# Shaping a nanobody against UPF0235 protein COU90_02235

The target is the bacterial UPF0235 protein COU90_02235: MKVTVRVKPNAKHPGVVEHDDKSLDVSVHASPHEGEANKELIELLADYFEVSKSSIEIVGGHASRRKVVEISLWQKR

The starting nanobody, numbered sequentially along its chain: QVQLVESGGGLVQPGGSLRLSCAASGFTFSRSYMTWVRQAPGKGPEWIAVIHGNLIAYRTDSTKGRFTISRDNAKNTLYLQMTSLKPEDTALYYCAKLRVRNNRLEIEYRGPGTQVTVSS

This is the structural model for those sequences.
């Protein structure tokens, strides 16, 4: 599935919150550059969706606070 | 202990609408992966849609645009809004709580189901 994520860098309390428009607000400790925010984003989303980090892929907006993220899940039967 | 109980099925004419409800208890509903599955005689089970929170992770093509999965976390209730019903939608409809295992969604618990019959 694909979700829109709004990244809030430099946060005191990291976490994932679903917004009313079904996008996710993700607060990260990291600053918004050098890939640190993207690394923490992947970790928080993996925990939130109960998947491995390799199942989380930023597919759009890599340098933007508004990103499109793909979560890879397989249906069994 | 986990319990899932469906309601809202019945006999409806083609073109009609129904809303199915699934009352859930015994687990943390608000963050669970949930699905509606239908089972028609002589056919395999078909997963209609998967939801996590209010995010729709999957929808089957056969009911896309006619059926809408949703949830009310305050009431611990999952819904399936069905419109433009067709005779081929006749099936036993059940909700299920899913778990993630090796990045795969698996049915962990299911309800007994509610029958939907679409006939003139």
């Amino acid at each position: 599935m694909k979700v829109t994520v709004r990244v809030k860098p430099n946060a005191k309390h990291p976490g994932v919150v679903e917004h009313d428009d079904k996008s996710l607000d993700v607060s990260v400790h990291a600053s918004p550059h050098e890939g640190e925010a993207n690394k923490e984003l992947i970790e928080l989303l993996a925990d939130y969706f109960e998947v491995s980090k390799s199942s989380i892929e930023i597919v759009g907006g890599h340098a933007s606070r508004r990103k499109v993220v793909e979560i890879s899940l397989w249906q069994k039967r | 202990q986990v319990q899932l109980v469906e309601s809202g099925g019945g006999l409806v004419q083609p073109g009609g609408s129904l809303r199915l409800s699934c009352a859930a208890s015994g687990f943390t509903f608000s963050r669970s992966y949930m699905t509606w599955v239908r089972q028609a005689p002589g056919k395999g089970p078909e997963w209609i849609a998967v939801i996590h929170g209010n995010l729709i992770a999957y929808r089957t093509d056969s009911t896309k645009g006619r059926f809408t999965i949703s949830r009310d976390n305050a009431k611990n209730t999952l819904y399936l809004q069905m419109t433009s019903l067709k005779p081929e939608d006749t099936a036993l409809y059940y909700c299920a709580k899913l778990r993630v295992r090796n990045n795969r969604l698996e049915i962990e618990y299911r309800g007994p189901g509610t029958q939907v019959t679409v006939s003139s």

All structures and binding outcomes here are computed predictions, and none has been measured.

## The CDR2 and CDR3 loops

What happens if the binder takes Ala57→Pro and Asn103→Asp, where alanine rests against target Met1 and asparagine hydrogen-bonds to target Ser52, Ser55 and Trp74? Predicted binding is about the same, so the starting design stays. Proline still meets Met1, and aspartate, nearly asparagine's twin in shape, keeps the same hydrogen bonds, which may be why little changes.

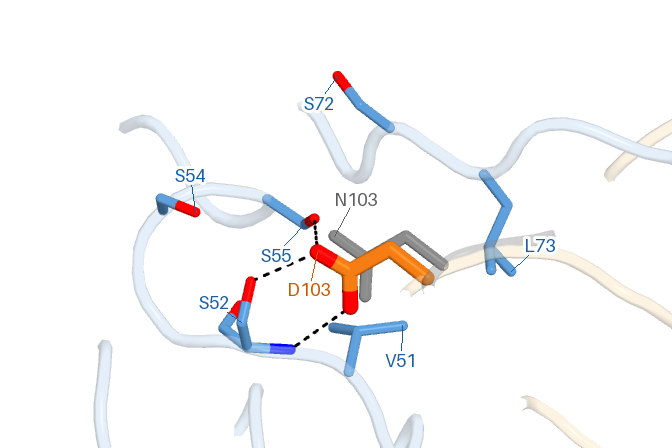
Asn103→Asp, with the old side chain gray, the new one orange, and target residues such as Ser52 and Ser55 blue. Each close-up shows one of several predicted models, with close polar atoms joined by dashes; the text goes by what most predictions agree on, which may be fewer bonds.

Binder Leu55 lies against target Val3, Lys22 and Phe49, while binder Leu105 touches target Leu73 and pairs its backbone with Trp74 and Lys76. How do Leu55→Asp and Leu105→Tyr fare? The pair scores far below the starting design, with no reliable bound structure. Burying a charge among greasy side chains is a plausible cost, though the larger tyrosine could also crowd the backbone pairing.

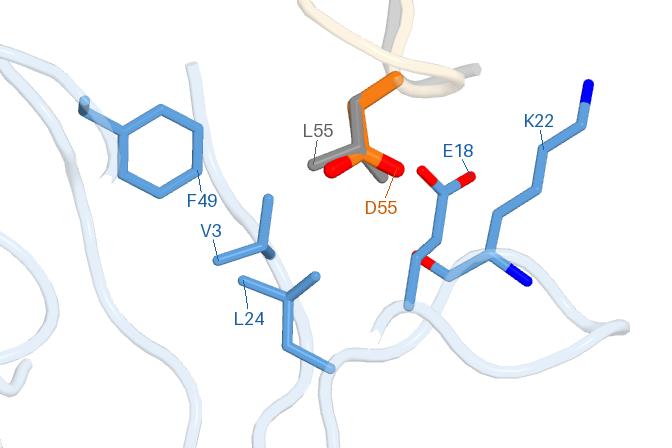
Leu55→Asp, laid onto the earlier design's pose, near target Val3, Lys22 and Phe49.

## Around target Tyr48 and Phe49

What about Arg31→Leu with Tyr33→Arg? The binder's Arg31 leans on target Tyr48, and its Tyr33 touches target Phe49 and Leu73 while hydrogen-bonding to the Phe49 backbone. Predicted binding is far weaker, and the starting design stands. No convincing complex emerges, perhaps because a flexible, charged arginine cannot replace a ring that both covers nonpolar surface and positions a hydroxyl.

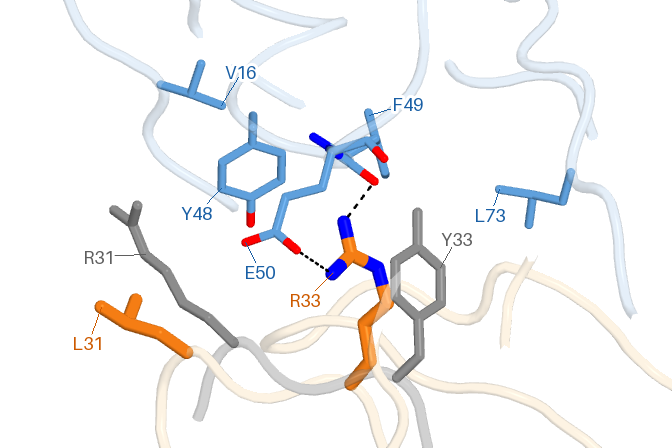
Tyr33→Arg and Arg31→Leu near target Tyr48, Phe49 and Leu73.

Binder His52 sits against target Tyr48 and Phe49, binder Asn103 bonds to target Ser52, Ser55 and Trp74, and binder Arg104 lies on that same tryptophan. What follows from His52→Phe, Asn103→Lys and Arg104→Ile together? This variant outperforms the start in silico and becomes the best design so far.

Phe52 keeps both aromatic partners, which probably suit its less polar ring. Lys103 gives up the serine hydrogen bonds but touches Ser55 and retains the backbone bond to Trp74, while Ile104 meets target Lys76. Binder Arg31 also gains a bond to the Tyr48 backbone, and binder Val100 reaches target Val51. No single swap can take the credit.

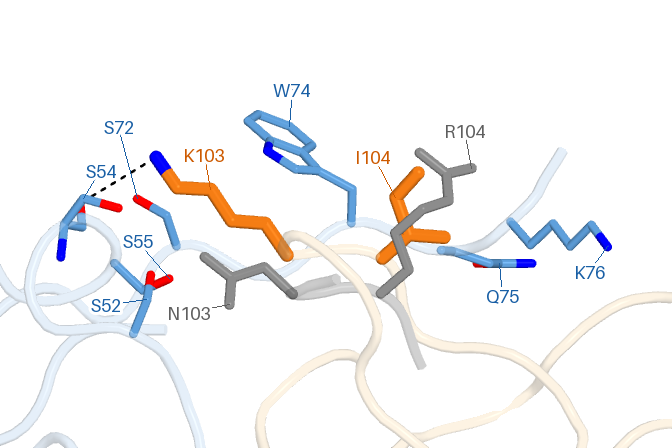
Asn103→Lys and Arg104→Ile beside target Ser55, Trp74 and Lys76.

With binder Phe52 against those two target rings and binder Ile56 just grazing target Met1, what do Phe52→Ala and Ile56→Leu do? Predicted affinity is lower than for the best design so far, and both are dropped. Ala52 touches only Met1, Leu56 still grazes it, and binder Asn54 loses its backbone bond to target Glu18. The missing aromatic packing seems the likeliest cause.

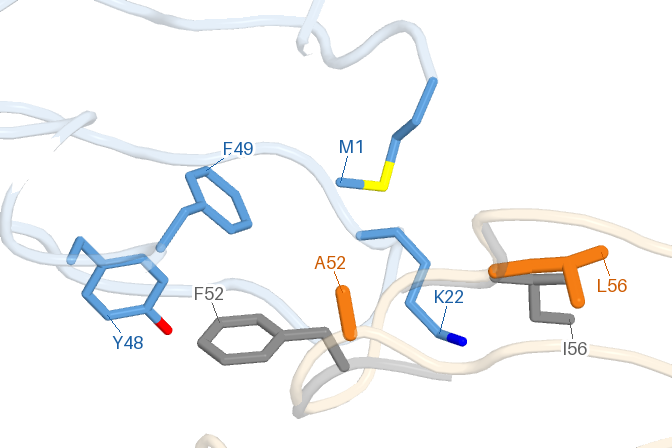
Phe52→Ala and Ile56→Leu with target Met1, Tyr48 and Phe49.

## The loop turns and the aromatic patch

Binder Asn54 makes backbone hydrogen bonds to target Glu18 and Lys22 and rests on the lysine, whereas binder Asn102 has no lasting partner. Where do Asn54→Gly and Asn102→Gly lead? Predicted binding is stronger, making this the best design so far. Gly54 keeps the Glu18 bond, and Gly102 pairs with the backbone of target Ser52. Binder Tyr58 picks up target Gln75, though binder Val100 loosens from target Leu73. Glycine allows backbone angles that other residues resist, which may help either loop settle.

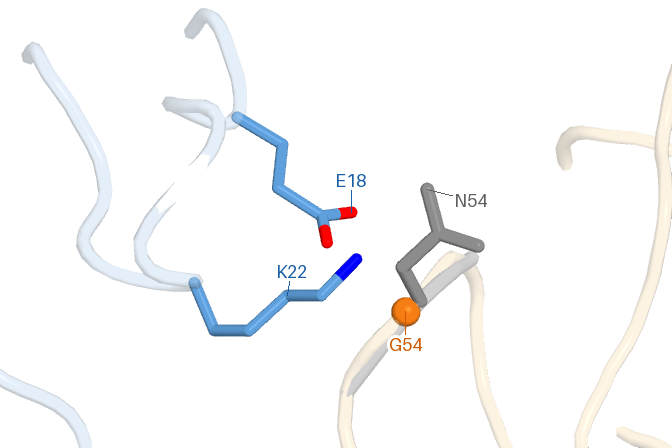
Asn54→Gly beside target Glu18 and Lys22.

How does this design respond to Tyr33→Met and Ile104→Lys, given that the tyrosine holds target Phe49 and Leu73 and the isoleucine touches target Lys76? It underperforms by a wide margin in silico, and neither swap is kept. The binder cannot be placed with confidence. Methionine lacks the ring and hydroxyl, and the new lysine may repel Lys76, so either could contribute.

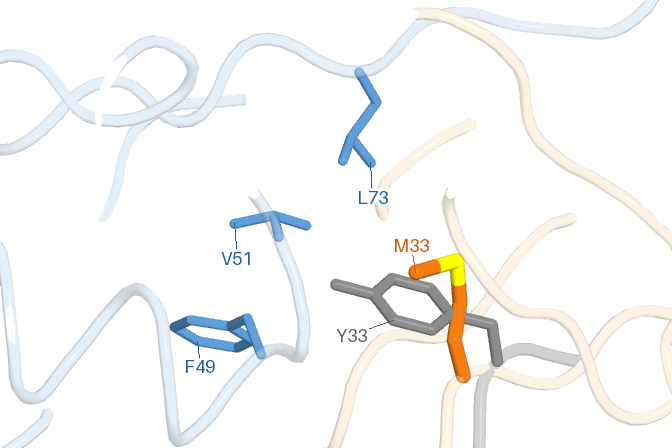
Tyr33→Met near target Phe49, Val51 and Leu73.

Binder Gly54 bonds to target Glu18, binder Ala57 touches target Met1, and binder Lys103 lies along target Ser55, Ser72 and Trp74. What comes of Gly54→Asn, Ala57→Val and Lys103→Asp? The trio scores far below the best design so far. Asn54 bonds to target Lys22 instead, Val57 keeps Met1, and Asp103 engages only Trp74. The binder's Tyr58 and Gly102 lose their contacts. Since aspartate at 103 looks harmless in the first round, its cost, if any, may depend on the surrounding loop or on displacing lysine.

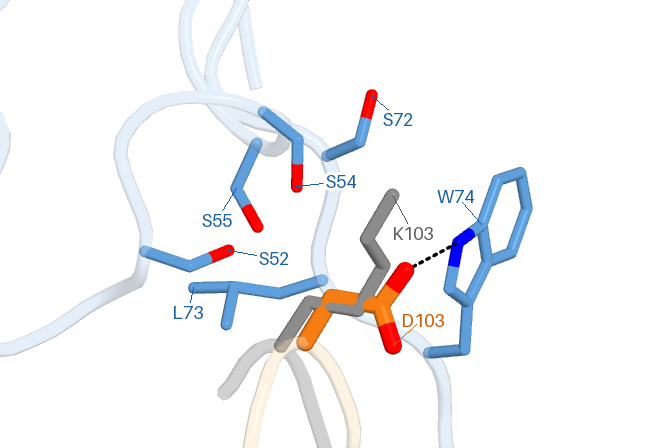
Lys103→Asp among target Ser55, Ser72 and Trp74.

What if the swaps are Arg31→Gly and Tyr33→His? Here the arginine only brushes target Asp47, Tyr48 and Glu50, while the tyrosine still holds target Phe49 and Leu73. Predicted affinity is far lower, and no dependable pose is found. Histidine is aromatic but shorter and more polar, so it may fail to span the same gap; glycine could also loosen CDR1.

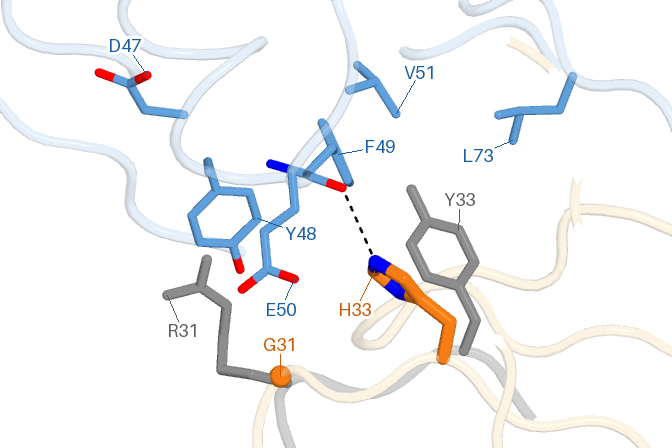
Tyr33→His and Arg31→Gly near target Tyr48, Phe49 and Leu73.

Besides that same tyrosine, consider binder Val100, lightly touching target Glu50, Val51 and Leu73, and binder Gly102, bonded to target Ser52. What do Tyr33→Leu, Val100→Leu and Gly102→Leu bring? Together they are predicted to be very harmful, leaving the bound arrangement uncertain. Leucine cannot supply tyrosine's hydrogen bond, and added bulk may distort CDR3.

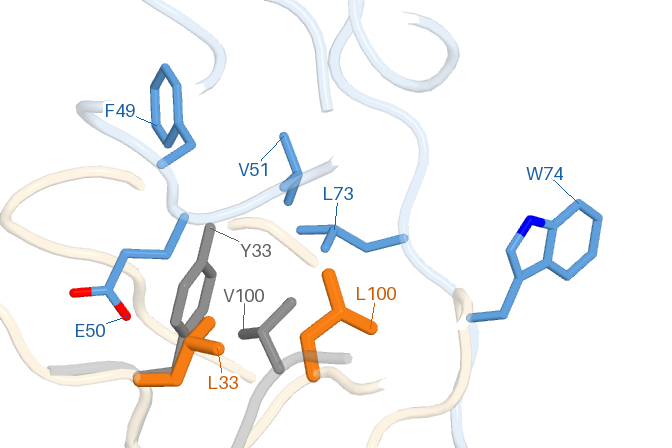
Val100→Leu and Tyr33→Leu, laid onto the earlier design's pose, near target Phe49, Val51 and Leu73.

## The rim and the target's C-terminal stretch

How much changes with Arg31→Tyr and Lys103→His, when the arginine skims target Asp47, Tyr48 and Glu50 and the lysine contacts target Ser55, Ser72 and Trp74? Predicted binding is essentially unchanged, so the best design so far stays. Tyr31 just reaches Glu50, and His103 keeps both packing and the backbone bond with Trp74. Neither position appears to require a full positive charge.

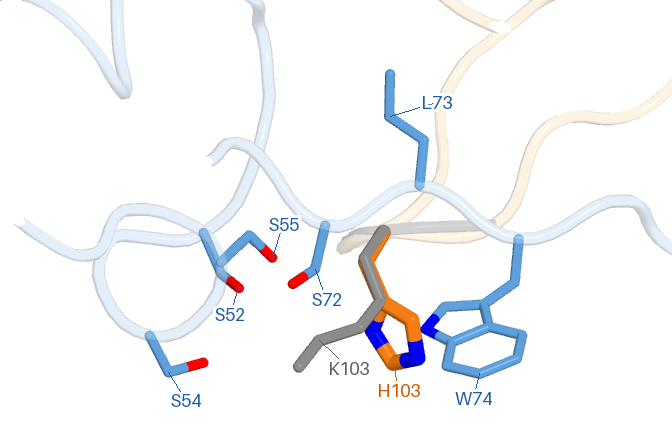
Lys103→His beside target Ser55, Ser72 and Trp74.

And Gly54→Glu with Val100→Phe, where glycine bonds to target Glu18 and valine sits loosely by target Glu50, Val51 and Leu73? This round scores far below the best design so far and yields no trustworthy pose. The new glutamate may repel Glu18, or the phenyl ring may need more room than valine leaves.

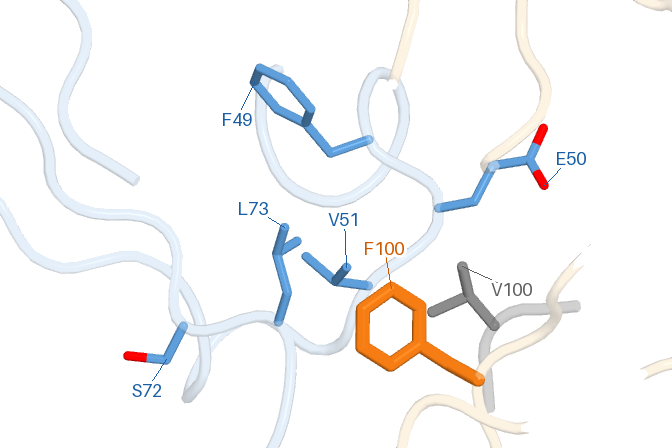
Val100→Phe near target Glu50, Val51 and Leu73.

Binder Gly54, Ala57 and Ile104 meet target Glu18, Met1 and Lys76, respectively. What would you expect from Gly54→Arg, Ala57→Leu and Ile104→Arg? Predicted binding is weaker. Arg54 adds a salt bridge to Glu18, Leu57 keeps Met1, and binder Leu55 and Val100 gain packing on target Leu24 and Leu73. However, Arg104 makes only glancing contacts, and binder Gly102 loses its bond to target Ser52. A looser CDR3 may outweigh the new salt bridge.

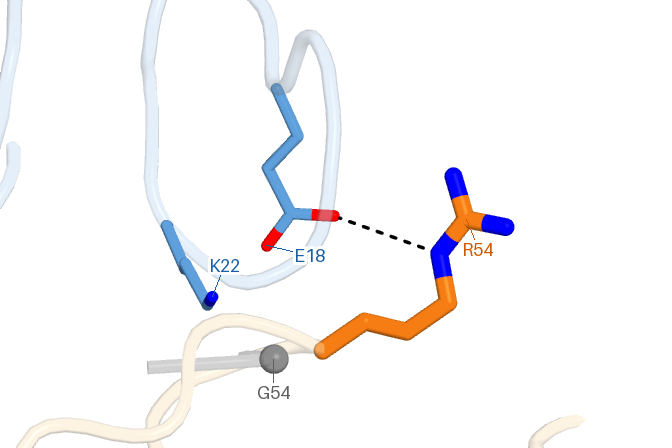
Gly54→Arg with target Glu18 and Lys22.

What is the effect of Arg31→Asn, Lys103→Asn and Ile104→Asp? The arginine hovers near target Tyr48, the lysine lies along target Ser55, Ser72 and Trp74, and the isoleucine rests on target Lys76. Predicted affinity falls far below that of the best design so far. Asn31 has no stable partner, Asn103 keeps only Trp74, and the bond from binder Gly102 disappears again. Asp104 touches Lys76 without forming a salt bridge, so it may pay for shedding water with little return.

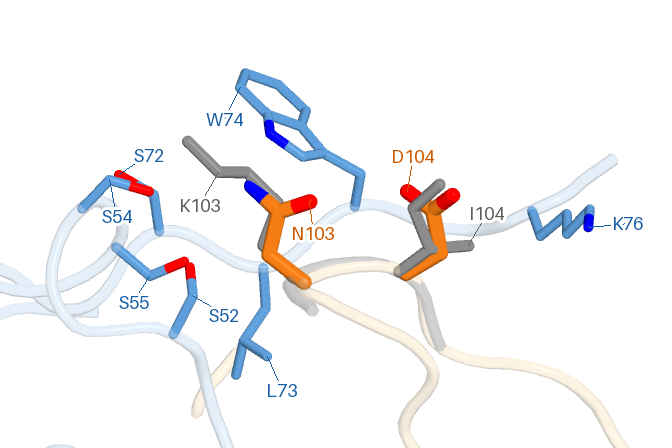
Lys103→Asn and Ile104→Asp near target Ser55, Trp74 and Lys76.

## Loop flanks and loop tips

Neither Thr28 nor Ile107 of the binder is in steady contact with the target, so how do Thr28→Asn and Ile107→Leu turn out? The pair is predicted to be helpful and is carried forward in the best design so far. The new residues make no steady contact either, so the contacts do not explain the gain.

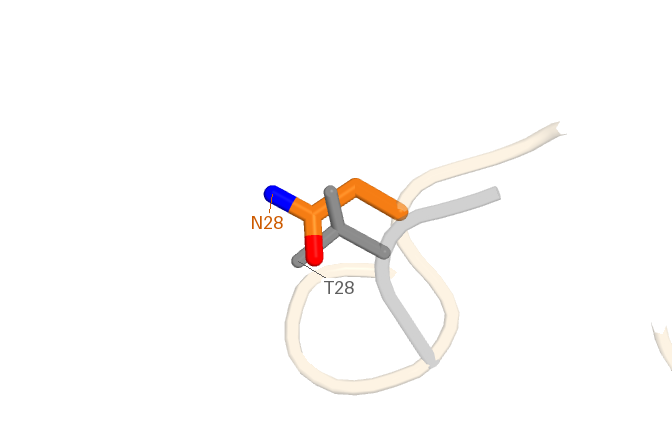
Thr28→Asn, with no target residue close enough to be drawn.

On that design, binder Gly54 bonds to target Glu18, and binder Ile104 lies against target Trp74 and Lys76. What do Gly54→Asn and Ile104→Asp do? Predicted binding is far weaker, and both are discarded. Asn54 bonds to target Glu18 and Lys22, but Asp104 touches only Lys76, and binder Lys103 loses target Ser72. Each swap also appears in an earlier steep drop, though never alone; poorer CDR3 packing and a stiffer CDR2 turn are both plausible.

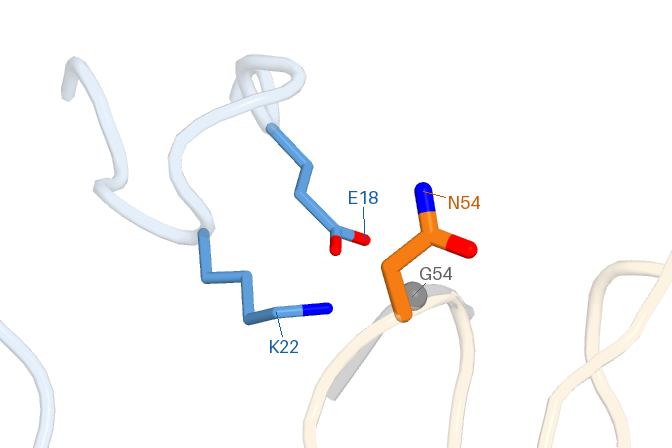
Gly54→Asn next to target Glu18 and Lys22.

## The whole interface

The best design overall carries Thr28→Asn, His52→Phe, Asn54→Gly, Asn102→Gly, Asn103→Lys, Arg104→Ile and Ile107→Leu. It scores far above the start, with moderate confidence in its predicted interface.

Its sequence is: QVQLVESGGGLVQPGGSLRLSCAASGFNFSRSYMTWVRQAPGKGPEWIAVIFGGLIAYRTDSTKGRFTISRDNAKNTLYLQMTSLKPEDTALYYCAKLRVRGKILELEYRGPGTQVTVSS

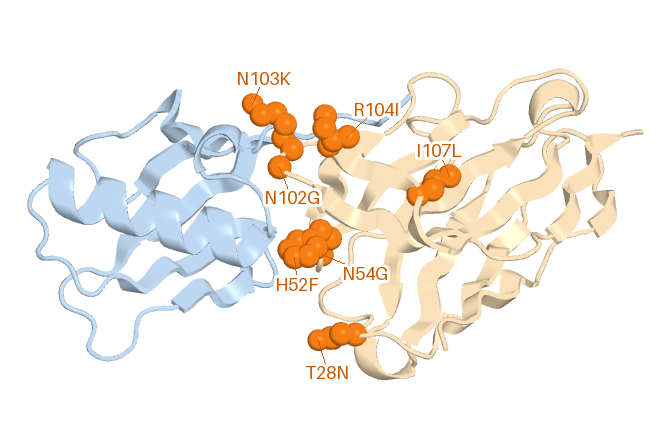
The final complex, with the target pale blue, the binder pale orange, and side chains that differ from the start as orange spheres.

So what does this target want? The predictions favor nonpolar cover around target Phe49, supplied by the binder's Phe52, Leu55 and Tyr33, the last adding a hydrogen bond. They also favor a CDR3 whose backbone pairs with target Ser52, Trp74 and Lys76 through binder positions 102, 103 and 105. In the binder, that goes with glycine at 102, lysine or histidine at 103, isoleucine at 104, leucine at 105, and Glu106 forming a salt bridge to target Lys76. Glycine is preferred at binder position 54, while position 31 seems more forgiving.

The predictions argue against replacing binder Tyr33, shrinking Phe52, enlarging Gly54 or Val100, and putting charge at 55 or 104. Because every round combines swaps, each of these preferences is an inference from the combinations tried.